# Supplementary note: sequence variants of a 63-residue minibinder against a Cas2 protein

The target is the CRISPR-associated endoribonuclease Cas2 from an unclassified Candidatus Margulisiibacteriota bacterium. The binder is a minibinder with a short N-terminal loop followed by two helices.

Target sequence: MFVIVTFDIVQAPTRREMGRRIYRVAKVMKAFGHRVQKSVFECHLDNPQIETLKMRIMMEINIELGDNVRFYKVCNSCFEKIEVLGMEGVTEDQEVYIF

Starting binder sequence: NFYSSDEERRAALRQAQRLELALAKRAHRLAKKESDPARKAELRDKEKIHLDIYFMAQRRLQQ

Co-folded model of the target and the binder:
Amino acid sequence: MFVIVTFDIVQAPTRREMGRRIYRVAKVMKAFGHRVQKSVFECHLDNPQIETLKMRIMMEINIELGDNVRFYKVCNSCFEKIEVLGMEGVTEDQEVYIF
Amino acid sequence: NFYSSDEERRAALRQAQRLELALAKRAHRLAKKESDPARKAELRDKEKIHLDIYFMAQRRLQQ
């Protein structure tokens, strides 16, 4: 299943702490997907992996300070229609096996 | 809405919880065998992270 994950980390209490939370969220995200923009990852995950990712992210963000993460589930037909202007294309699922 | 049903969401969450508990138990066993203090501390930290996720999943299943 293709999921786009975006995050917005608030500069509170300090810029230094904001930077630390951004780094930690990105580190979690790199285990699950490909970074396509500063705060945007493209992921091919199953349902349990999505729930694990949500919980891993919750350990690194602070919702009370206004940190927020969005998950966009993209159906297969919609995934095939994603258009990119630029050098890199949409992240492909390279481990798909057809039996 | 992200899932087709609440049952589908709960099934995904239970499976994630089972995997995290298994990872916590593995980290615990490896930490008991480890003689290097720095590596042992890393394994105990991993165990803690996996247990934190296990309890988070448990709370979400109660919602």
């Amino acid at each position: 299943m293709f999921v786009i994950v975006t995050f917005d980390i608030v500069q509170a209490p300090t810029r230094r702490e904001m930077g630390r939370r951004i780094y930690r969220v990105a580190k979690v995200m790199k285990a699950f997907g490909h970074r396509v923009q500063k705060s945007v990852f493209e992921c091919h995950l199953d349902n349990p992996q999505i729930e694990t990712l949500k919980m891993r992210i919750m350990m690194e963000i602070n919702i009370e300070l206004g940190d927020n993460v969005r998950f966009y589930k993209v159906c297969n037909s919609c995934f095939e229609k994603i258009e990119v202007l630029g050098m890199e294309g949409v992240t492909e699922d390279q481990e798909v096996y057809i039996f | 809405n992200f899932y087709s049903s609440d049952e589908e969401r709960r099934a995904a969450l239970r499976q994630a919880q089972r995997l995290e508990l298994a990872l916590a138990k593995r980290a615990h066993r490896l930490a008991k065998k480890e003689s290097d203090p720095a590596r042992k501390a890393e394994l105990r930290d991993k165990e803690k992270i996996h247990l934190d996720i296990y309890f988070m999943a448990q709370r979400r299943l109660q919602q």

All structures and effects described here come from computation, by modelling and scoring the interface, and none has been tested by experiment. Whether any of these designs binds in reality is unknown.

In the starting model, the binder covers a target helix carrying N47, P48, I50, E51, M55, R56, M58 and M59, and reaches F71 and K73 on neighbouring strands. The surface is mostly nonpolar, with charge at E51, R56 and K73. Binder loop residues F2 and Y3 meet I50, F71 and K73, and N47 and E51, respectively. Helix 1 supplies A12, L13, Q15 and A16 near N47, P48, E51 and M55. Helix 2 supplies I49, D52, I53, M56 and A57 near the methionines, and R60 forms a salt bridge with E51. Each variant below is compared with the template, meaning the best design so far.

## 1. F2W

Predicted binding strength for the F2W variant is far higher than for the starting design, the first template. Position 2 lies in the N-terminal loop, where F2 packs against I50, F71 and K73 of the target and forms a backbone hydrogen bond to K73. W2 keeps all of this, adds M1 and V3, and gains a side-chain hydrogen bond to N47. A12 also comes to rest on P48. The larger aromatic side chain probably fills this nonpolar pocket more fully. F2W is carried forward.

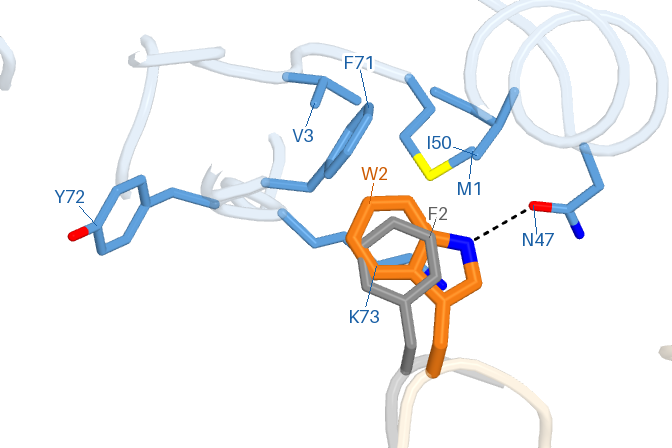
Close-up of F2W near target residues M1, V3, N47, I50, F71 and K73, with the old side chain in gray, the new one in orange and the target's residues in blue. Dashes in these pictures mark polar contacts in a single prediction; the description keeps to bonds found in a majority of the models.

## 2. Q15Y/I49R/R60P

Note re Q15Y/I49R/R60P: predicted to weaken affinity for the target by a wide margin, so the template stays. In the template, Q15 on helix 1 lies against P48, I49 on helix 2 covers R56 and M59, and R60 pairs with E51. The model of the triple variant gives no reliable placement, so its new contacts cannot be read. I49R would bring a positive charge towards R56, and R60P removes the partner of E51. Either could contribute, but the swaps are not separated.

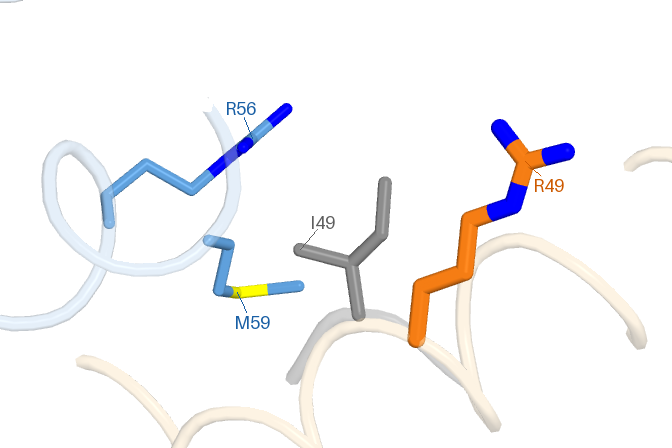
Close-up of I49R, laid onto the earlier design's pose, near target residues R56 and M59.

## 3. W2L

One would expect the W2L variant, compared with the template, to bind the target much more weakly. The template is kept. L2 still touches F71 and K73 and retains the backbone hydrogen bond to K73, but contact with M1, V3 and I50 disappears, as does the hydrogen bond to N47. A12 also loses P48, while M56 gains M58. Leucine is nonpolar but smaller than tryptophan and has no aromatic ring, which probably leaves the pocket underfilled.

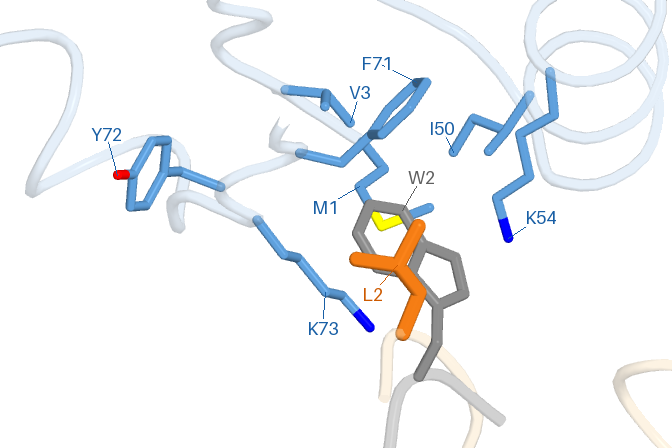
Close-up of W2L near target residues M1, V3, I50, F71 and K73.

## 4. A12G

Predicted binding strength for the A12G variant is far lower than for the template, which remains in place. A12 sits on helix 1, with its small side chain against N47 and P48 of the target. The glycine variant has no dependable modelled pose. Glycine lacks the methyl group that makes this contact and is also more flexible within a helix. Either property may underlie the loss.

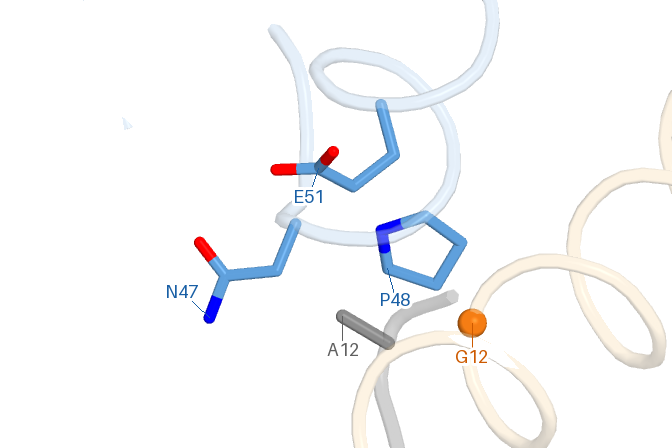
Close-up of A12G near target residues N47, P48 and E51.

## 5. A12R/A16H/I53G

Note re A12R/A16H/I53G: expected to weaken affinity for the target, and the template is retained. In the template, A12 and A16 on helix 1 meet N47 and P48, while I53 on helix 2 covers M55 and R56. In the variant the binder sits differently. R12 has no lasting target contact, and G53 has only a marginal one with R56. H16 gains E51, T52 and M55, with a hydrogen bond to T52. These new contacts do not appear to offset the losses, though the share of each swap is unknown.

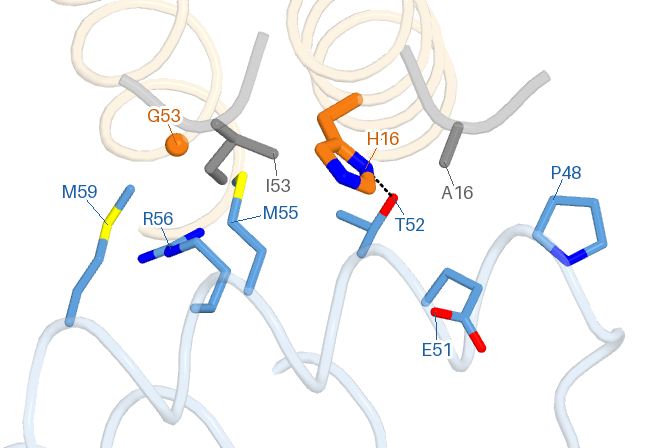
Close-up of A16H and I53G near target residues P48, E51, T52, M55, R56 and M59.

## 6. I53V

One would expect the I53V variant, compared with the template, to bind the target about as tightly. It is not carried forward. Position 53 faces the target from helix 2, and V53 keeps the contacts of I53 with M55 and R56. Valine is slightly smaller but equally nonpolar, which fits the unchanged prediction.

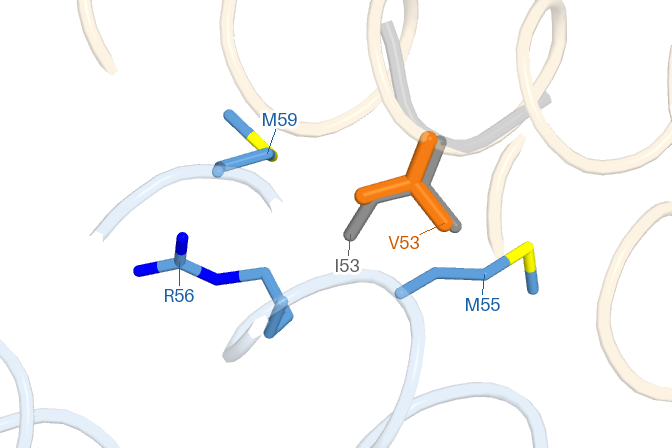
Close-up of I53V near target residues M55, R56 and M59.

## 7. E20Y/I49F/D52P

Predicted binding strength for the E20Y/I49F/D52P variant is far lower than for the template, which stays. E20 on helix 1 only grazes T52, and D52 on helix 2 has a similarly slight contact with M59. I49 is more engaged, covering R56 and M59. With all three changed, the model does not settle on a trustworthy pose. Proline tends to disrupt helices, so D52P is a plausible contributor, but the combination does not isolate it.

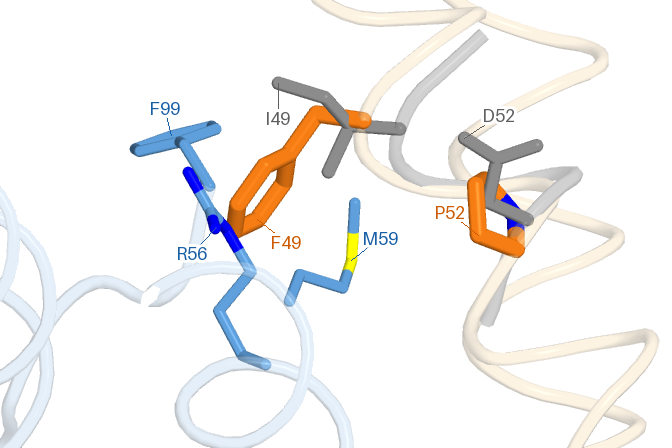
Close-up of I49F and D52P, laid onto the earlier design's pose, near target residues R56, M59 and F99.

## 8. I49M

Note re I49M: predicted to leave affinity for the target about as it is, so the template does not change. On helix 2, M49 maintains the contacts of I49 with R56 and M59, and nearby M56 gains contact with M58. Both side chains are nonpolar and of similar size, which probably explains why the swap is tolerated.

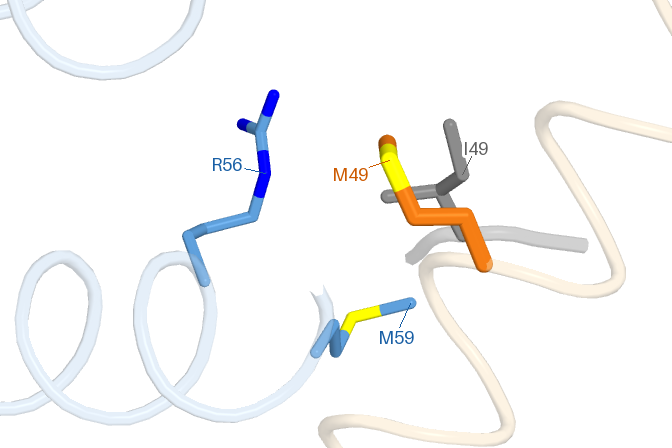
Close-up of I49M near target residues R56 and M59.

## 9. D52M

One would expect the D52M variant, compared with the template, to bind the target more tightly. D52, on helix 2, has little contact with M59 of the target. M52 packs firmly against that residue, and M56 of the binder reaches it as well. Replacing a charged side chain with a nonpolar one beside a methionine likely suits this patch better. D52M joins F2W in the template.

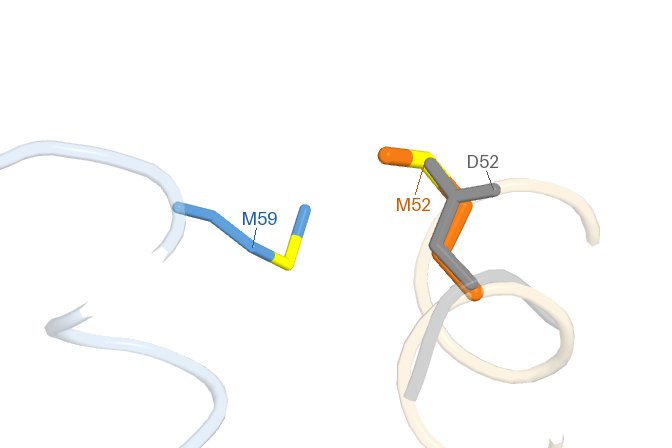
Close-up of D52M near target residue M59.

## 10. W2N/S4G/A16L

Predicted binding strength for the W2N/S4G/A16L variant is far lower than for the template, which is kept. W2 holds the loop against M1, V3, I50, F71 and K73. S4 has no stable target contact, and A16 on helix 1 meets P48. The variant yields no pose firm enough to interpret. Asparagine is small and polar, a poor match for a largely nonpolar pocket, so W2N may well matter, although the other two swaps could also contribute.

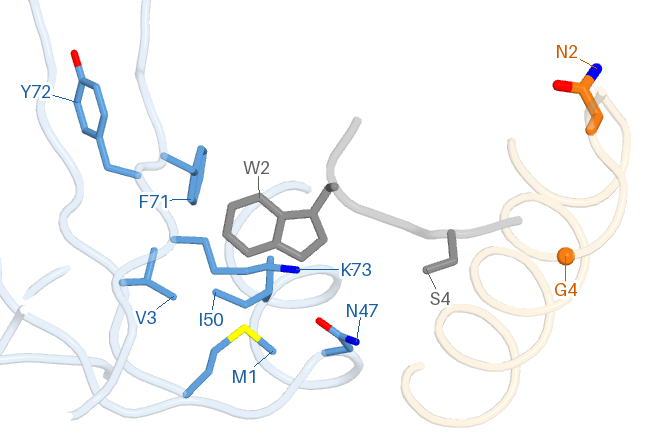
Close-up of W2N and S4G, laid onto the earlier design's pose, near target residues M1, V3, N47, I50, F71 and K73.

## 11. Y3S/A12T/I49Y

Note re Y3S/A12T/I49Y: predicted to weaken affinity for the target severely, leaving the template unchanged. Y3, in the loop, packs against N47 and E51 and hydrogen-bonds to E51. A12 touches N47 and P48, and I49 covers R56 and M59. No credible pose emerges for the variant. Serine is much smaller than tyrosine and would give up most of the packing at position 3, but the three effects cannot be told apart.

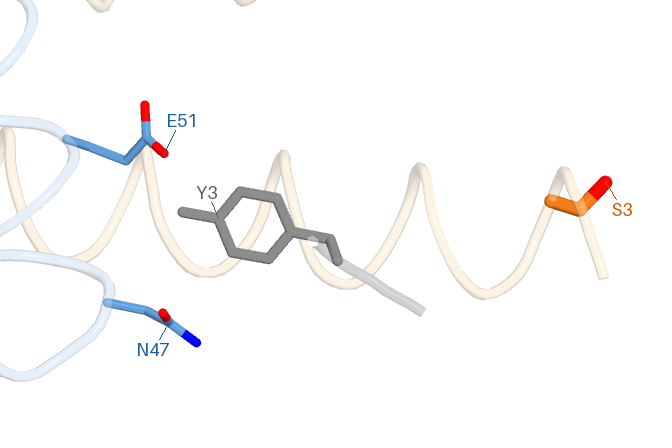
Close-up of Y3S, laid onto the earlier design's pose, near target residues N47 and E51.

## 12. Y3K/A57G/R60A

One would expect the Y3K/A57G/R60A variant, compared with the template, to bind the target much more weakly. The template stands. Y3 contacts N47 and E51, A57 on helix 2 packs against M55, and R60 makes only slight contact with M55 in this template. The variant's pose is too uncertain to show what replaces them. Lysine could in principle attract E51 but lacks tyrosine's aromatic ring. Which swap does the damage is unresolved.

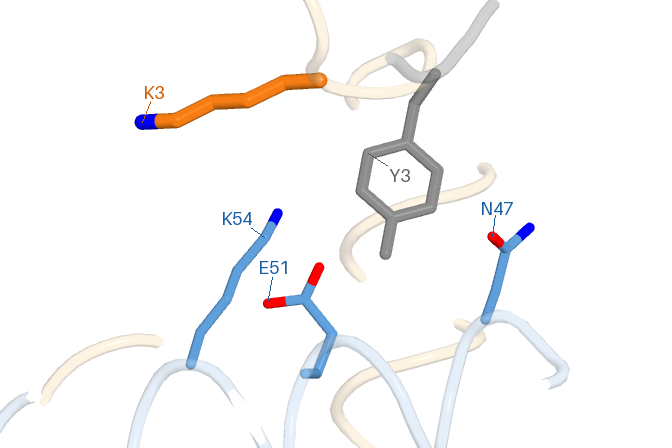
Close-up of Y3K, laid onto the earlier design's pose, near target residues N47, E51 and K54.

## 13. W2Y

Predicted binding strength for the W2Y variant is far lower than for the template, which is retained. Y2 keeps I50 and K73 but loses M1, V3 and F71, together with both hydrogen bonds, to N47 and K73. A12 again loses P48. Tyrosine is aromatic and can hydrogen-bond, so those properties alone do not seem sufficient here. The greater size of tryptophan is the likelier advantage.

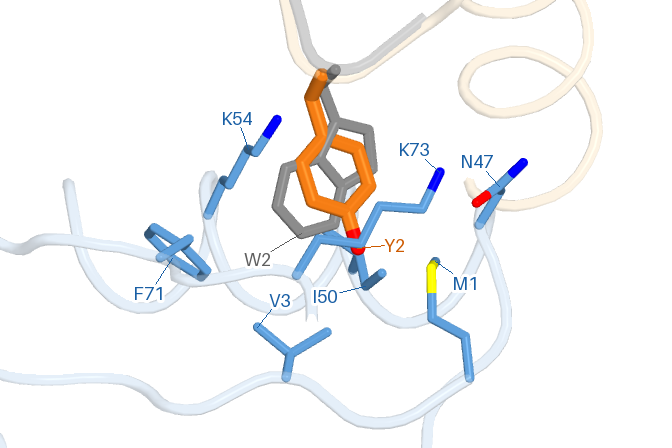
Close-up of W2Y near target residues M1, V3, N47, I50, F71 and K73.

## 14. Y3F

Note re Y3F: predicted to weaken affinity for the target greatly, so the template remains. This swap keeps the aromatic ring in the loop but removes the hydroxyl, and with it the side chain's means of hydrogen-bonding to E51. The model no longer gives a dependable pose. Because this is a single swap, the loss points to the hydroxyl as important, probably through E51.

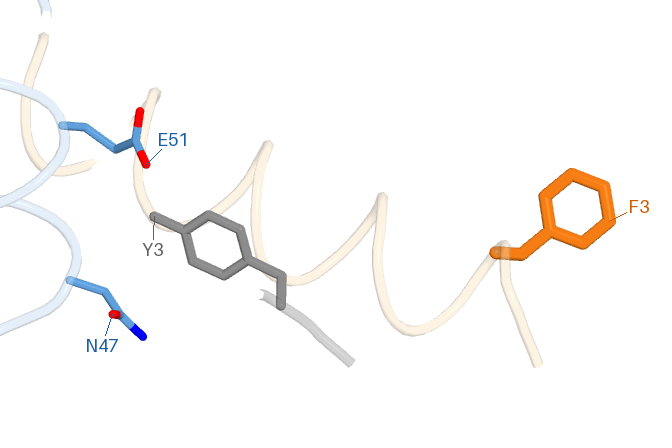
Close-up of Y3F, laid onto the earlier design's pose, near target residues N47 and E51.

## 15. R60K

One would expect the R60K variant, compared with the template, to bind the target about as tightly. It is not carried forward. Near the end of helix 2, R60 has slight contact with M55, whereas K60 packs against it more fully. Both side chains are long and positively charged, which may be why the exchange makes little difference.

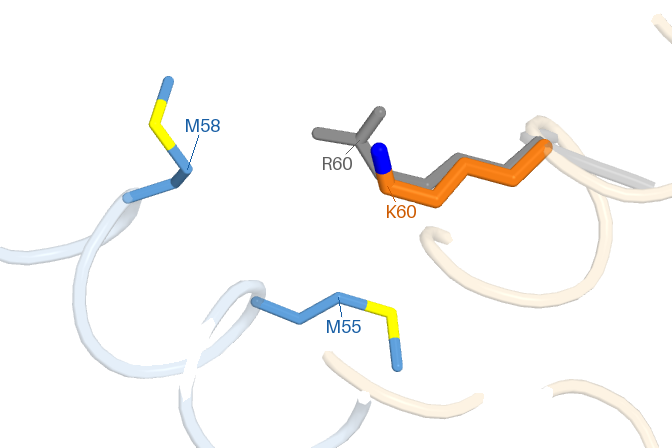
Close-up of R60K near target residues M55 and M58.

## 16. A11E/L13I/I53V

Predicted binding strength for the A11E/L13I/I53V variant is higher than for the template, and it becomes the new template. Position 11 on helix 1 has no stable target contact before or after. I13 keeps E51 but gives up M55, and V53 retains M55 and R56. The listed contacts therefore do not explain the gain. I53V alone was neutral in an earlier template, but the contributions of A11E and L13I are not separated.

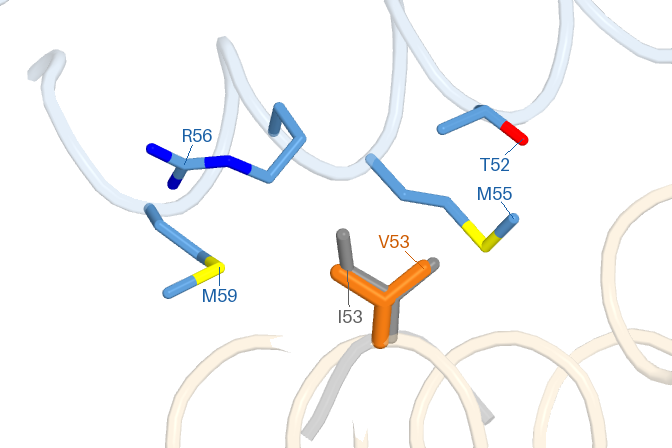
Close-up of I53V near target residues T52, M55, R56 and M59.

## Final design

The best design overall is the A11E/L13I/I53V variant, which also carries F2W and D52M. Its predicted binding is far stronger than that of the starting design.

Final binder sequence: NWYSSDEERREAIRQAQRLELALAKRAHRLAKKESDPARKAELRDKEKIHLMVYFMAQRRLQQ

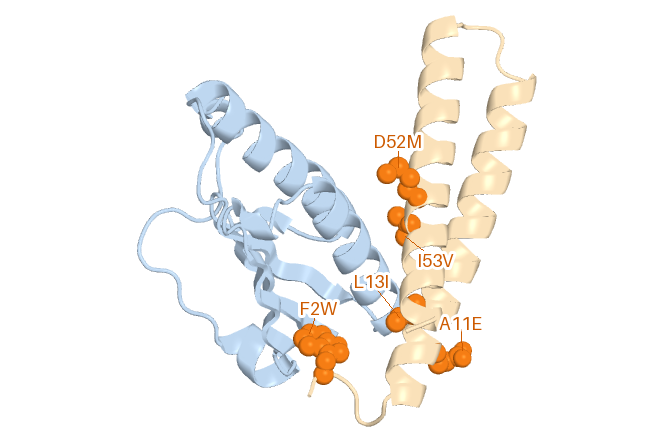
The whole final complex, with the target in pale blue, the binder in pale orange and the side chains that differ from the start as orange spheres.

## What this target wants from a binder

The predictions favor a large aromatic anchor at position 2, set among M1, V3, I50, F71 and K73. Tryptophan outperforms phenylalanine, leucine and tyrosine there. Position 3 favors tyrosine, whose ring meets N47 and E51 and whose hydroxyl appears to matter.

On helix 1, position 12 favors alanine against N47 and P48. Glycine alone is costly, while arginine and threonine appear only in weaker combinations. Alanine at position 16 also suits P48, though its replacements were never isolated.

Helix 2 needs nonpolar side chains facing M55, R56 and M59. Isoleucine or methionine serves at position 49, methionine is favored over aspartate at 52, and isoleucine or valine works at 53. At position 60, arginine and lysine are predicted to be equivalent. In the final model R60 pairs with E51, a contact that is not present in every template.

The predictions advise against shrinking the aromatic anchor, removing the Y3 hydroxyl or placing glycine at position 12. Proline within helix 2 and arginine near R56 are also suspect, but they were seen only alongside other swaps.